The binder covers a helix and the loop that follows it on an ImmA/IrrE family metallo-endopeptidase from a Saprospiraceae bacterium. This surface mixes exposed leucines and an isoleucine with acidic side chains, and a second helix adds basic residues at one edge.

Target sequence: MSRIKIIIALLVATWLLNACNSSDSLETDPELEPYFQMFADEGLLRGIIVDYEAARIEGLLQDIPDSNVQGQCFRNEERPRKVIVDVAYWDNASEAEKEFIIFHELGHCFLDRGHLDTSNPDGTCVSIMHSNPNVCDFNLTDKNRKEYLNELFFN

Starting design, a 63-residue minibinder: MARKIEFDSEEERQAALARIMRLPRVRGMSPERRRELYEIVARGLEEGDPEVVRREIKALLAR

Here is the predicted structure of the unmutated complex.
Amino acid sequence: MSRIKIIIALLVATWLLNACNSSDSLETDPELEPYFQMFADEGLLRGIIVDYEAARIEGLLQDIPDSNVQGQCFRNEERPRKVIVDVAYWDNASEAEKEFIIFHELGHCFLDRGHLDTSNPDGTCVSIMHSNPNVCDFNLTDKNRKEYLNELFFN
Amino acid sequence: MARKIEFDSEEERQAALARIMRLPRVRGMSPERRRELYEIVARGLEEGDPEVVRREIKALLAR
Repeated sequence: MSRIKIIIALLVATWLLNACNSSDSLETDPELEPYFQMFADEGLLRGIIVDYEAARIEGLLQDIPDSNVQGQCFRNEERPRKVIVDVAYWDNASEAEKEFIIFHELGHCFLDRGHLDTSNPDGTCVSIMHSNPNVCDFNLTDKNRKEYLNELFFN
Repeated sequence: MARKIEFDSEEERQAALARIMRLPRVRGMSPERRRELYEIVARGLEEGDPEVVRREIKALLAR
């Protein structure tokens, strides 16, 4: 009797917790959601499941005080992890720049990658994970996008 | 945003399909569920609609 009631209570509690967690625990800024989804889609095509609820990752547009910082990944002791993008940068960014900054920060937050500050012999950046894309030739285009995404997800 | 999936070749599309079908969560499915998932993913990749593929995979995995 008591074990059956405990089991039923545990099943109900886990159901309620899942519903509550999926509705309350992660809030990604609506402007960032399409790019978060794009990252998940590109990961799936490469055999990587990106589940932000399971990984506890959310995205926020905020005013970042340091004018030299366009985005951040906070992955310390607190959950969820936070991709933060500077709102002024975002409002002036092209679609390619928006994709770059989101994929770069999710490279930190989801893929646990550090920076890769290598340049190719022709002066282009090797990786989306470059810490300062202004010091190498970086322009995310339809022609080179697939190569950069392969580097991002497979390394 | 509705970025369409574009493959440069049939070989590339088949490689993506194979990567998805080798996922541990997919390999652990029953043969019937794996066949259903295969058909959904293959069609979605052929049509180039990642939202359909993702949504159907998520729904299938939740069962």

All structures and changes in binding described here are computed, and none is confirmed by experiment. Each round mutates the baseline, the best binder so far.

## Round 1: R3G, E6D and I20M

The predicted effect of R3G, E6D and I20M on binding is detrimental, and the binder has no reliable placement. In the baseline, loop residue R3 forms a salt bridge with target D142, E6 grazes target K146, and I20 in helix 1 rests on target L44. Glycine cannot make that bridge, but the three mutations cannot be judged separately.

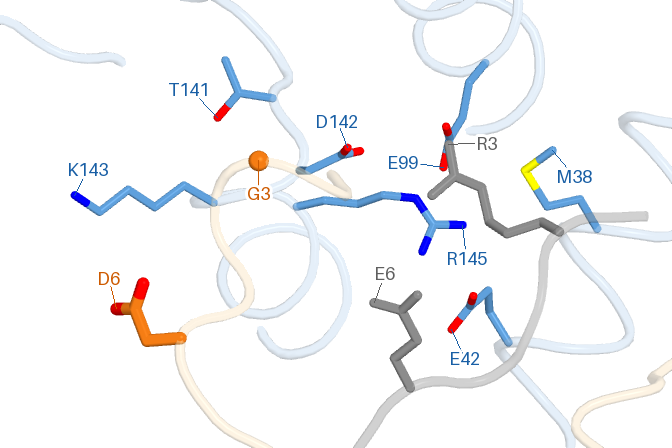
R3G and E6D overlaid on the baseline pose near target E42, D142 and R145, with old side chains gray, new ones orange and target residues blue. Here and below, any dashes link polar atoms that lie close in one sampled model; some don't hold up in repeat predictions, and the text doesn't count them.

## Round 2: R19D

Here is what R19D does in the model: it lowers affinity and leaves the pose uncertain. R19, in helix 1, lies against target R46. Aspartate offers an opposite charge, but probably lacks the reach to replace arginine's packing.

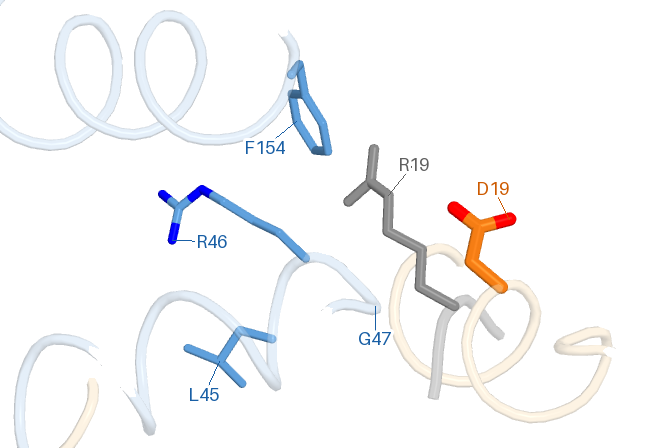
R19D overlaid on the baseline pose beside target R46, G47 and F154.

## Round 3: I20V

Here I20V lowers predicted binding, and no dependable complex emerges. Valine is one carbon shorter than isoleucine, which may loosen the hydrophobic contact with target L44.

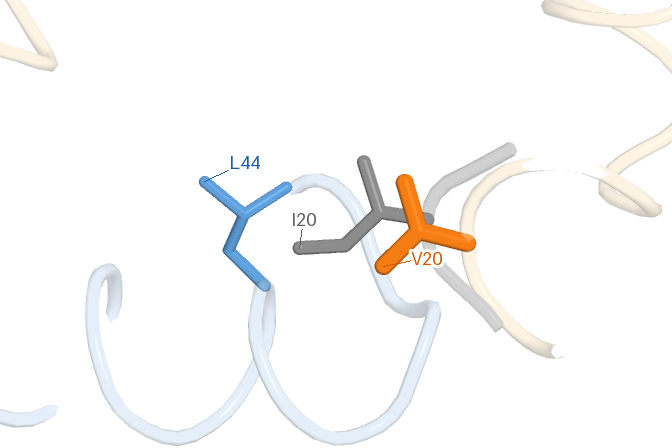
I20V overlaid on the baseline pose beside target L44.

## Round 4: L23N, R27A and K58R

The L23N, R27A, K58R form is predicted to grip the target more tightly and becomes the baseline. Loop residue L23 packs against target G47 and I49, whereas asparagine keeps the I49 contact and hydrogen-bonds to the G47 backbone. In helix 4, K58 has no lasting partner, but arginine forms a salt bridge with target D51. Position 27, in helix 2, makes no stable contact either way. Both new polar interactions may help, though this round cannot divide the credit.

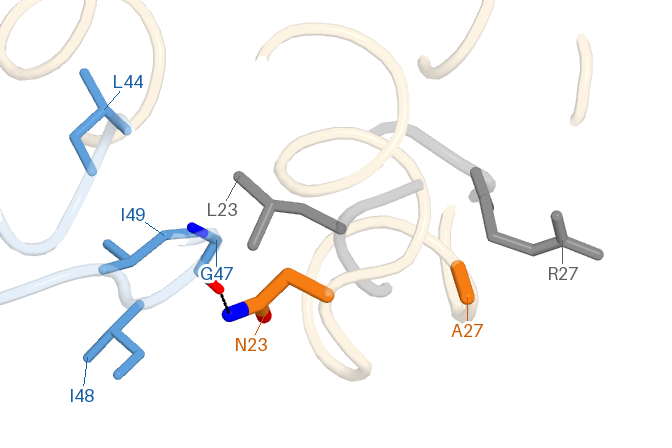
L23N and R27A with target L44, G47, I48 and I49.

## Round 5: R19W

The computed effect of R19W is strongly detrimental, with no trustworthy pose. R19 now lies against target R46 and F154. A rigid indole may fit poorly where a slender, flexible chain lies comfortably.

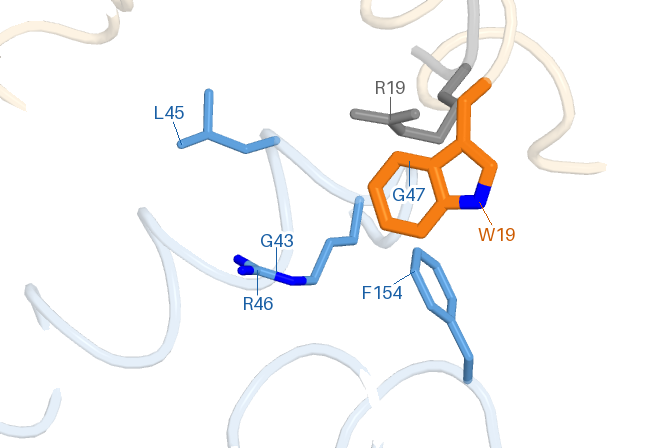
R19W overlaid on the baseline pose near target R46, G47 and F154.

## Round 6: I5V

In the model, I5V raises affinity, and it is carried forward. Both residues pack against target L45 from the binder's N-terminal loop. The smaller side chain evidently suffices, but the contacts do not explain the gain.

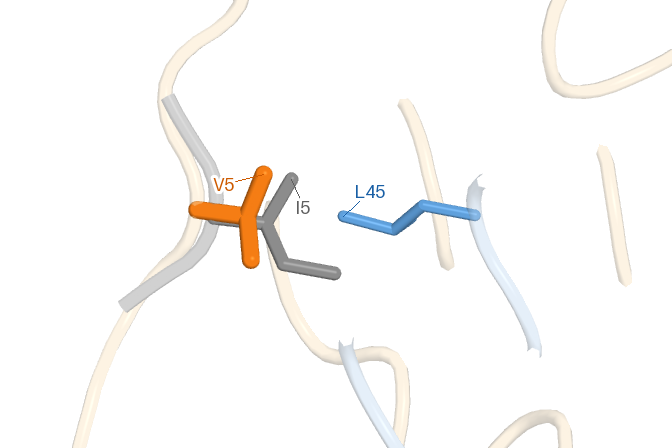
I5V beside target L45.

## Round 7: I57L

Here I57L sharply lowers predicted binding. Both isomers touch target I49 from helix 4. With leucine, binder R19 and I20 gain contact with target G47 and R25 pairs with target D51, while N23 loses its hydrogen bond to G47. Different branching may shift the fit, though these exchanges do not readily explain so large a loss.

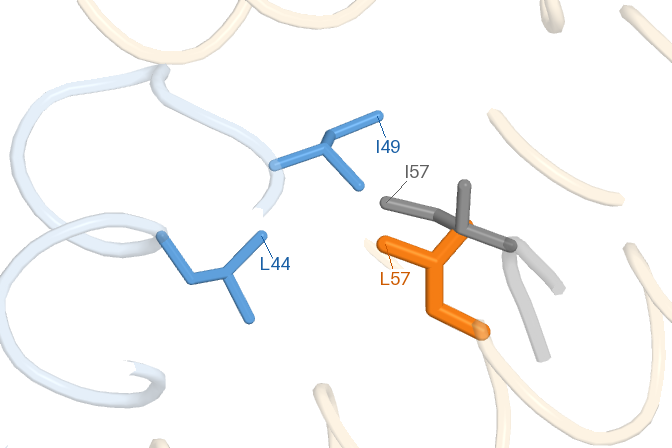
I57L with target L44 and I49.

## Round 8: R54N

The R54N form is expected to hold the target more tightly and becomes the baseline. In helix 4, R54 packs on target A40 and L44 and forms a salt bridge with target D41. Asparagine keeps the packing and hydrogen-bonds to both D41 and the A40 backbone, suggesting that a short amide suits this spot better than a long, charged chain.

Elsewhere, binder R19 trades packing on target R46 for a hydrogen bond to its backbone, and A16 comes against R46. N23 loses its bond to target G47 here too, so that bond appears dispensable.

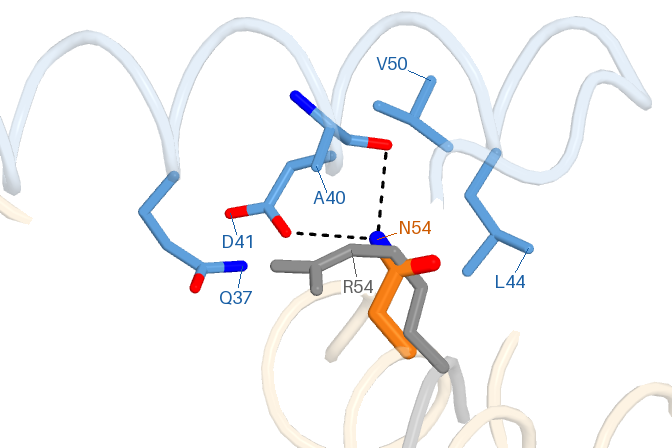
R54N with target Q37, A40, D41 and L44.

## Round 9: R19Y

The predicted effect of R19Y is highly unfavorable, and the binder's position becomes uncertain. R19 hydrogen-bonds to the target R46 backbone and touches target G47 and F154. With aspartate and both aromatics faring worse, the site seems to favor arginine's combination of reach, flexibility and hydrogen-bond donors.

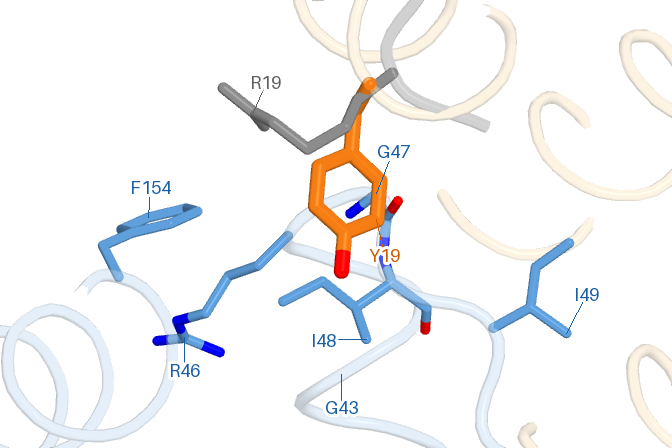
R19Y overlaid on the baseline pose near target R46, G47 and F154.

## Round 10: I20A, R25V and P50H

Together, I20A, R25V and P50H greatly lower modelled affinity, leaving no convincing pose. In the baseline, I20 contacts target L44, G47 and I49, R25 in helix 2 pairs with target D51, and P50 in helix 4 rests on target D41 and L45. The mutations remove hydrophobic bulk, delete a charge and introduce a larger ring, respectively, and any could contribute.

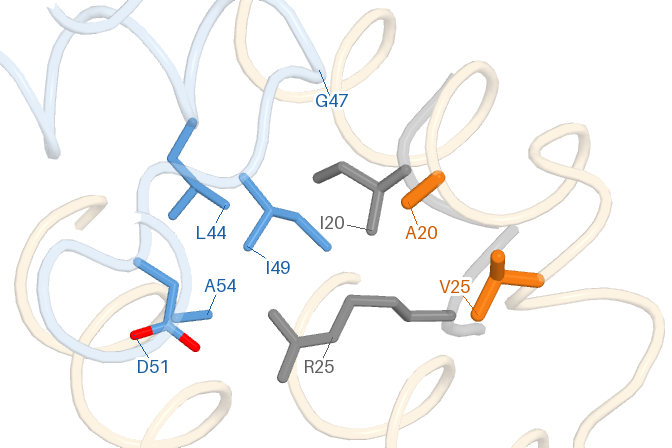
I20A and R25V overlaid on the baseline pose near target L44, I49 and D51.

## Round 11: A16L

Here A16L sharply reduces computed binding. A16, in helix 1, sits against target R46, and leucine reaches target L45 as well. However, binder F7 loses L45, and both D8 and E12 lose their salt bridges to target K146. The added bulk probably displaces these neighbors.

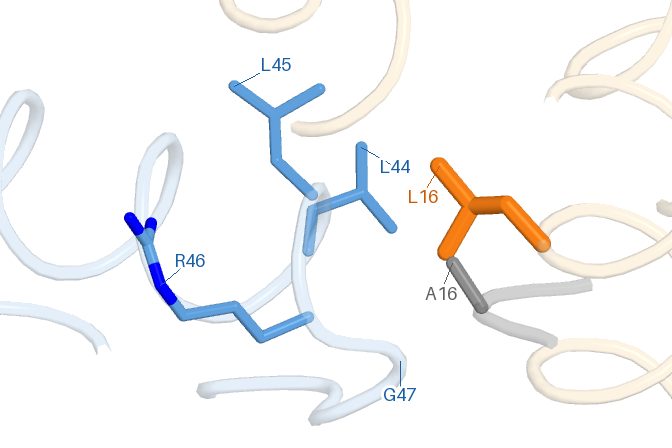
A16L with target L44, L45, R46 and G47.

## Round 12: A16Y

The A16Y form is predicted to grip far less tightly. The binder adopts a different pose, with tyrosine against target D51 and A54 instead of R46. As with leucine, there seems to be too little room at the original site.

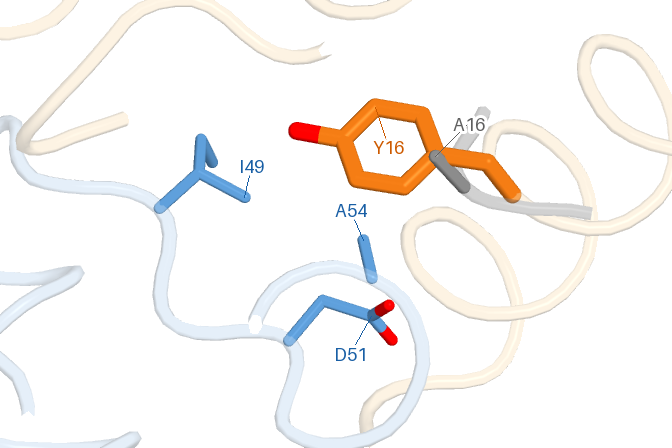
A16Y near target I49, D51 and A54, with the baseline binder overlaid on the new pose.

## Round 13: N23L

The modelled effect of N23L is strongly detrimental, with no reliable placement. N23 now only packs against target I49, so its contacts do not explain the loss. Still, this lone reversal shows that the current design favors asparagine over the original leucine, perhaps because it better suits the loop's shape.

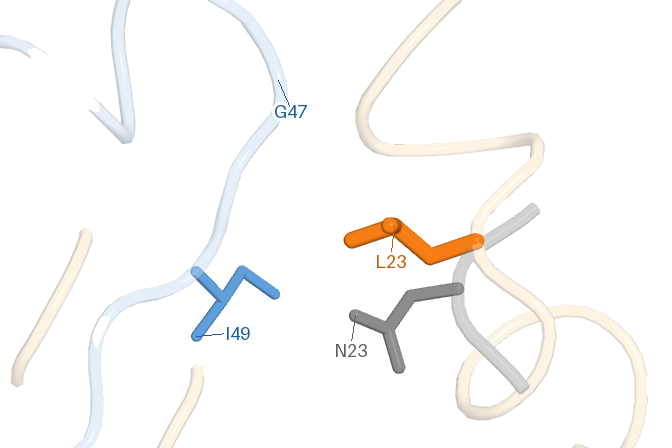
N23L overlaid on the baseline pose beside target G47 and I49.

## Round 14: P50A

In the prediction, P50A raises affinity, and it joins the baseline. Alanine keeps proline's contact with target D41 but gives up target L45, while binder M1 gains target P34, Y35 and M38. Removing the ring may let the binder settle better along the target helix.

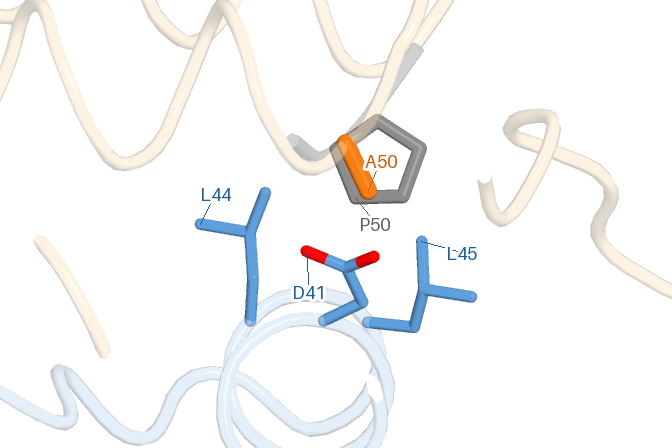
P50A with target D41, L44 and L45.

## Round 15: A50S

Here A50S greatly lowers predicted binding. Serine still touches target D41 and adds a hydrogen bond to it, but binder M1 loses target M38, and R3 loses target D41 and E42. The new bond apparently fails to repay the disturbance to the N-terminal loop.

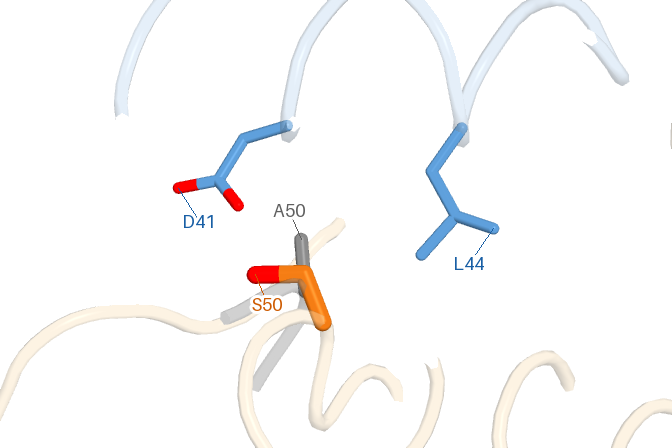
A50S beside target D41 and L44.

## Round 16: N54I

The N54I form is expected to hold the target far more weakly. Isoleucine packs on target D41, L44 and L45, but its side chain cannot replace asparagine's hydrogen bond to the target A40 backbone. Despite new contacts elsewhere, binder R3 also loses its packing on target D41, E42 and L45. A well-placed polar group seems to matter more here than extra hydrophobic surface.

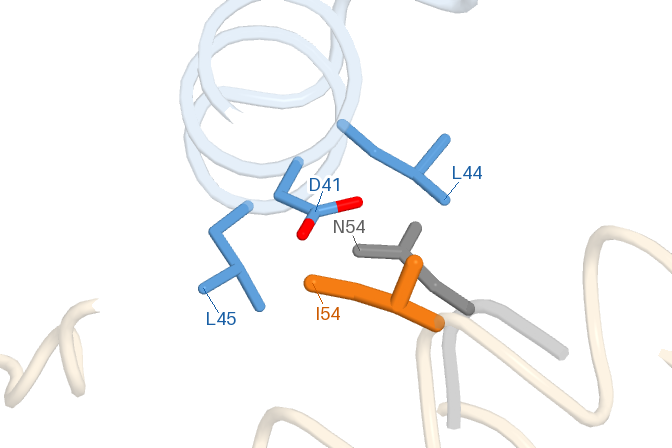
N54I with target D41, L44 and L45, with the baseline binder overlaid on the new pose.

## What the target wants

The best design is the round 14 baseline, carrying I5V, L23N, R27A, P50A, R54N and K58R. It is predicted to bind far better than the start, with a confidently modelled interface.

Final design: MARKVEFDSEEERQAALARIMRNPRVAGMSPERRRELYEIVARGLEEGDAEVVNREIRALLAR

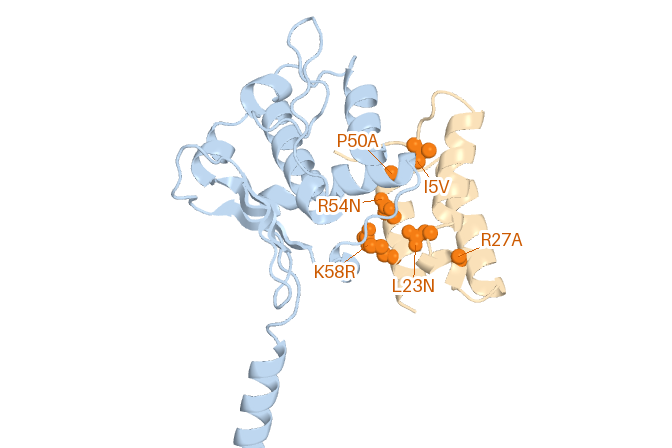
The final complex, with the target pale blue, the binder pale orange and side chains that differ from the start as orange spheres.

The predictions favor closely fitted hydrophobic cover for the target's exposed side chains. Binder V5 and F7 meet target L45, binder L45 and V53 meet target L44, and binder I20, I57 and L61 meet target I49. Shape matters, with valine preferred to isoleucine at 5, and isoleucine preferred to valine at 20 and to leucine at 57.

Around this patch, the models favor alanine at binder positions 16 and 50, arginine at 19, and asparagine at 23 and at 54, where it bonds to the target A40 backbone. Salt bridges line the edges, joining binder R3 to target E42, D8 and E12 to target K146, and R25 to target D51, though none is tested alone.

The predictions argue against bulk at binder position 16, aspartate or aromatics at 19, leucine at 23, serine at 50 and isoleucine at 54. Above all, they disfavor adding a local contact at the expense of those made by the binder's N-terminal segment.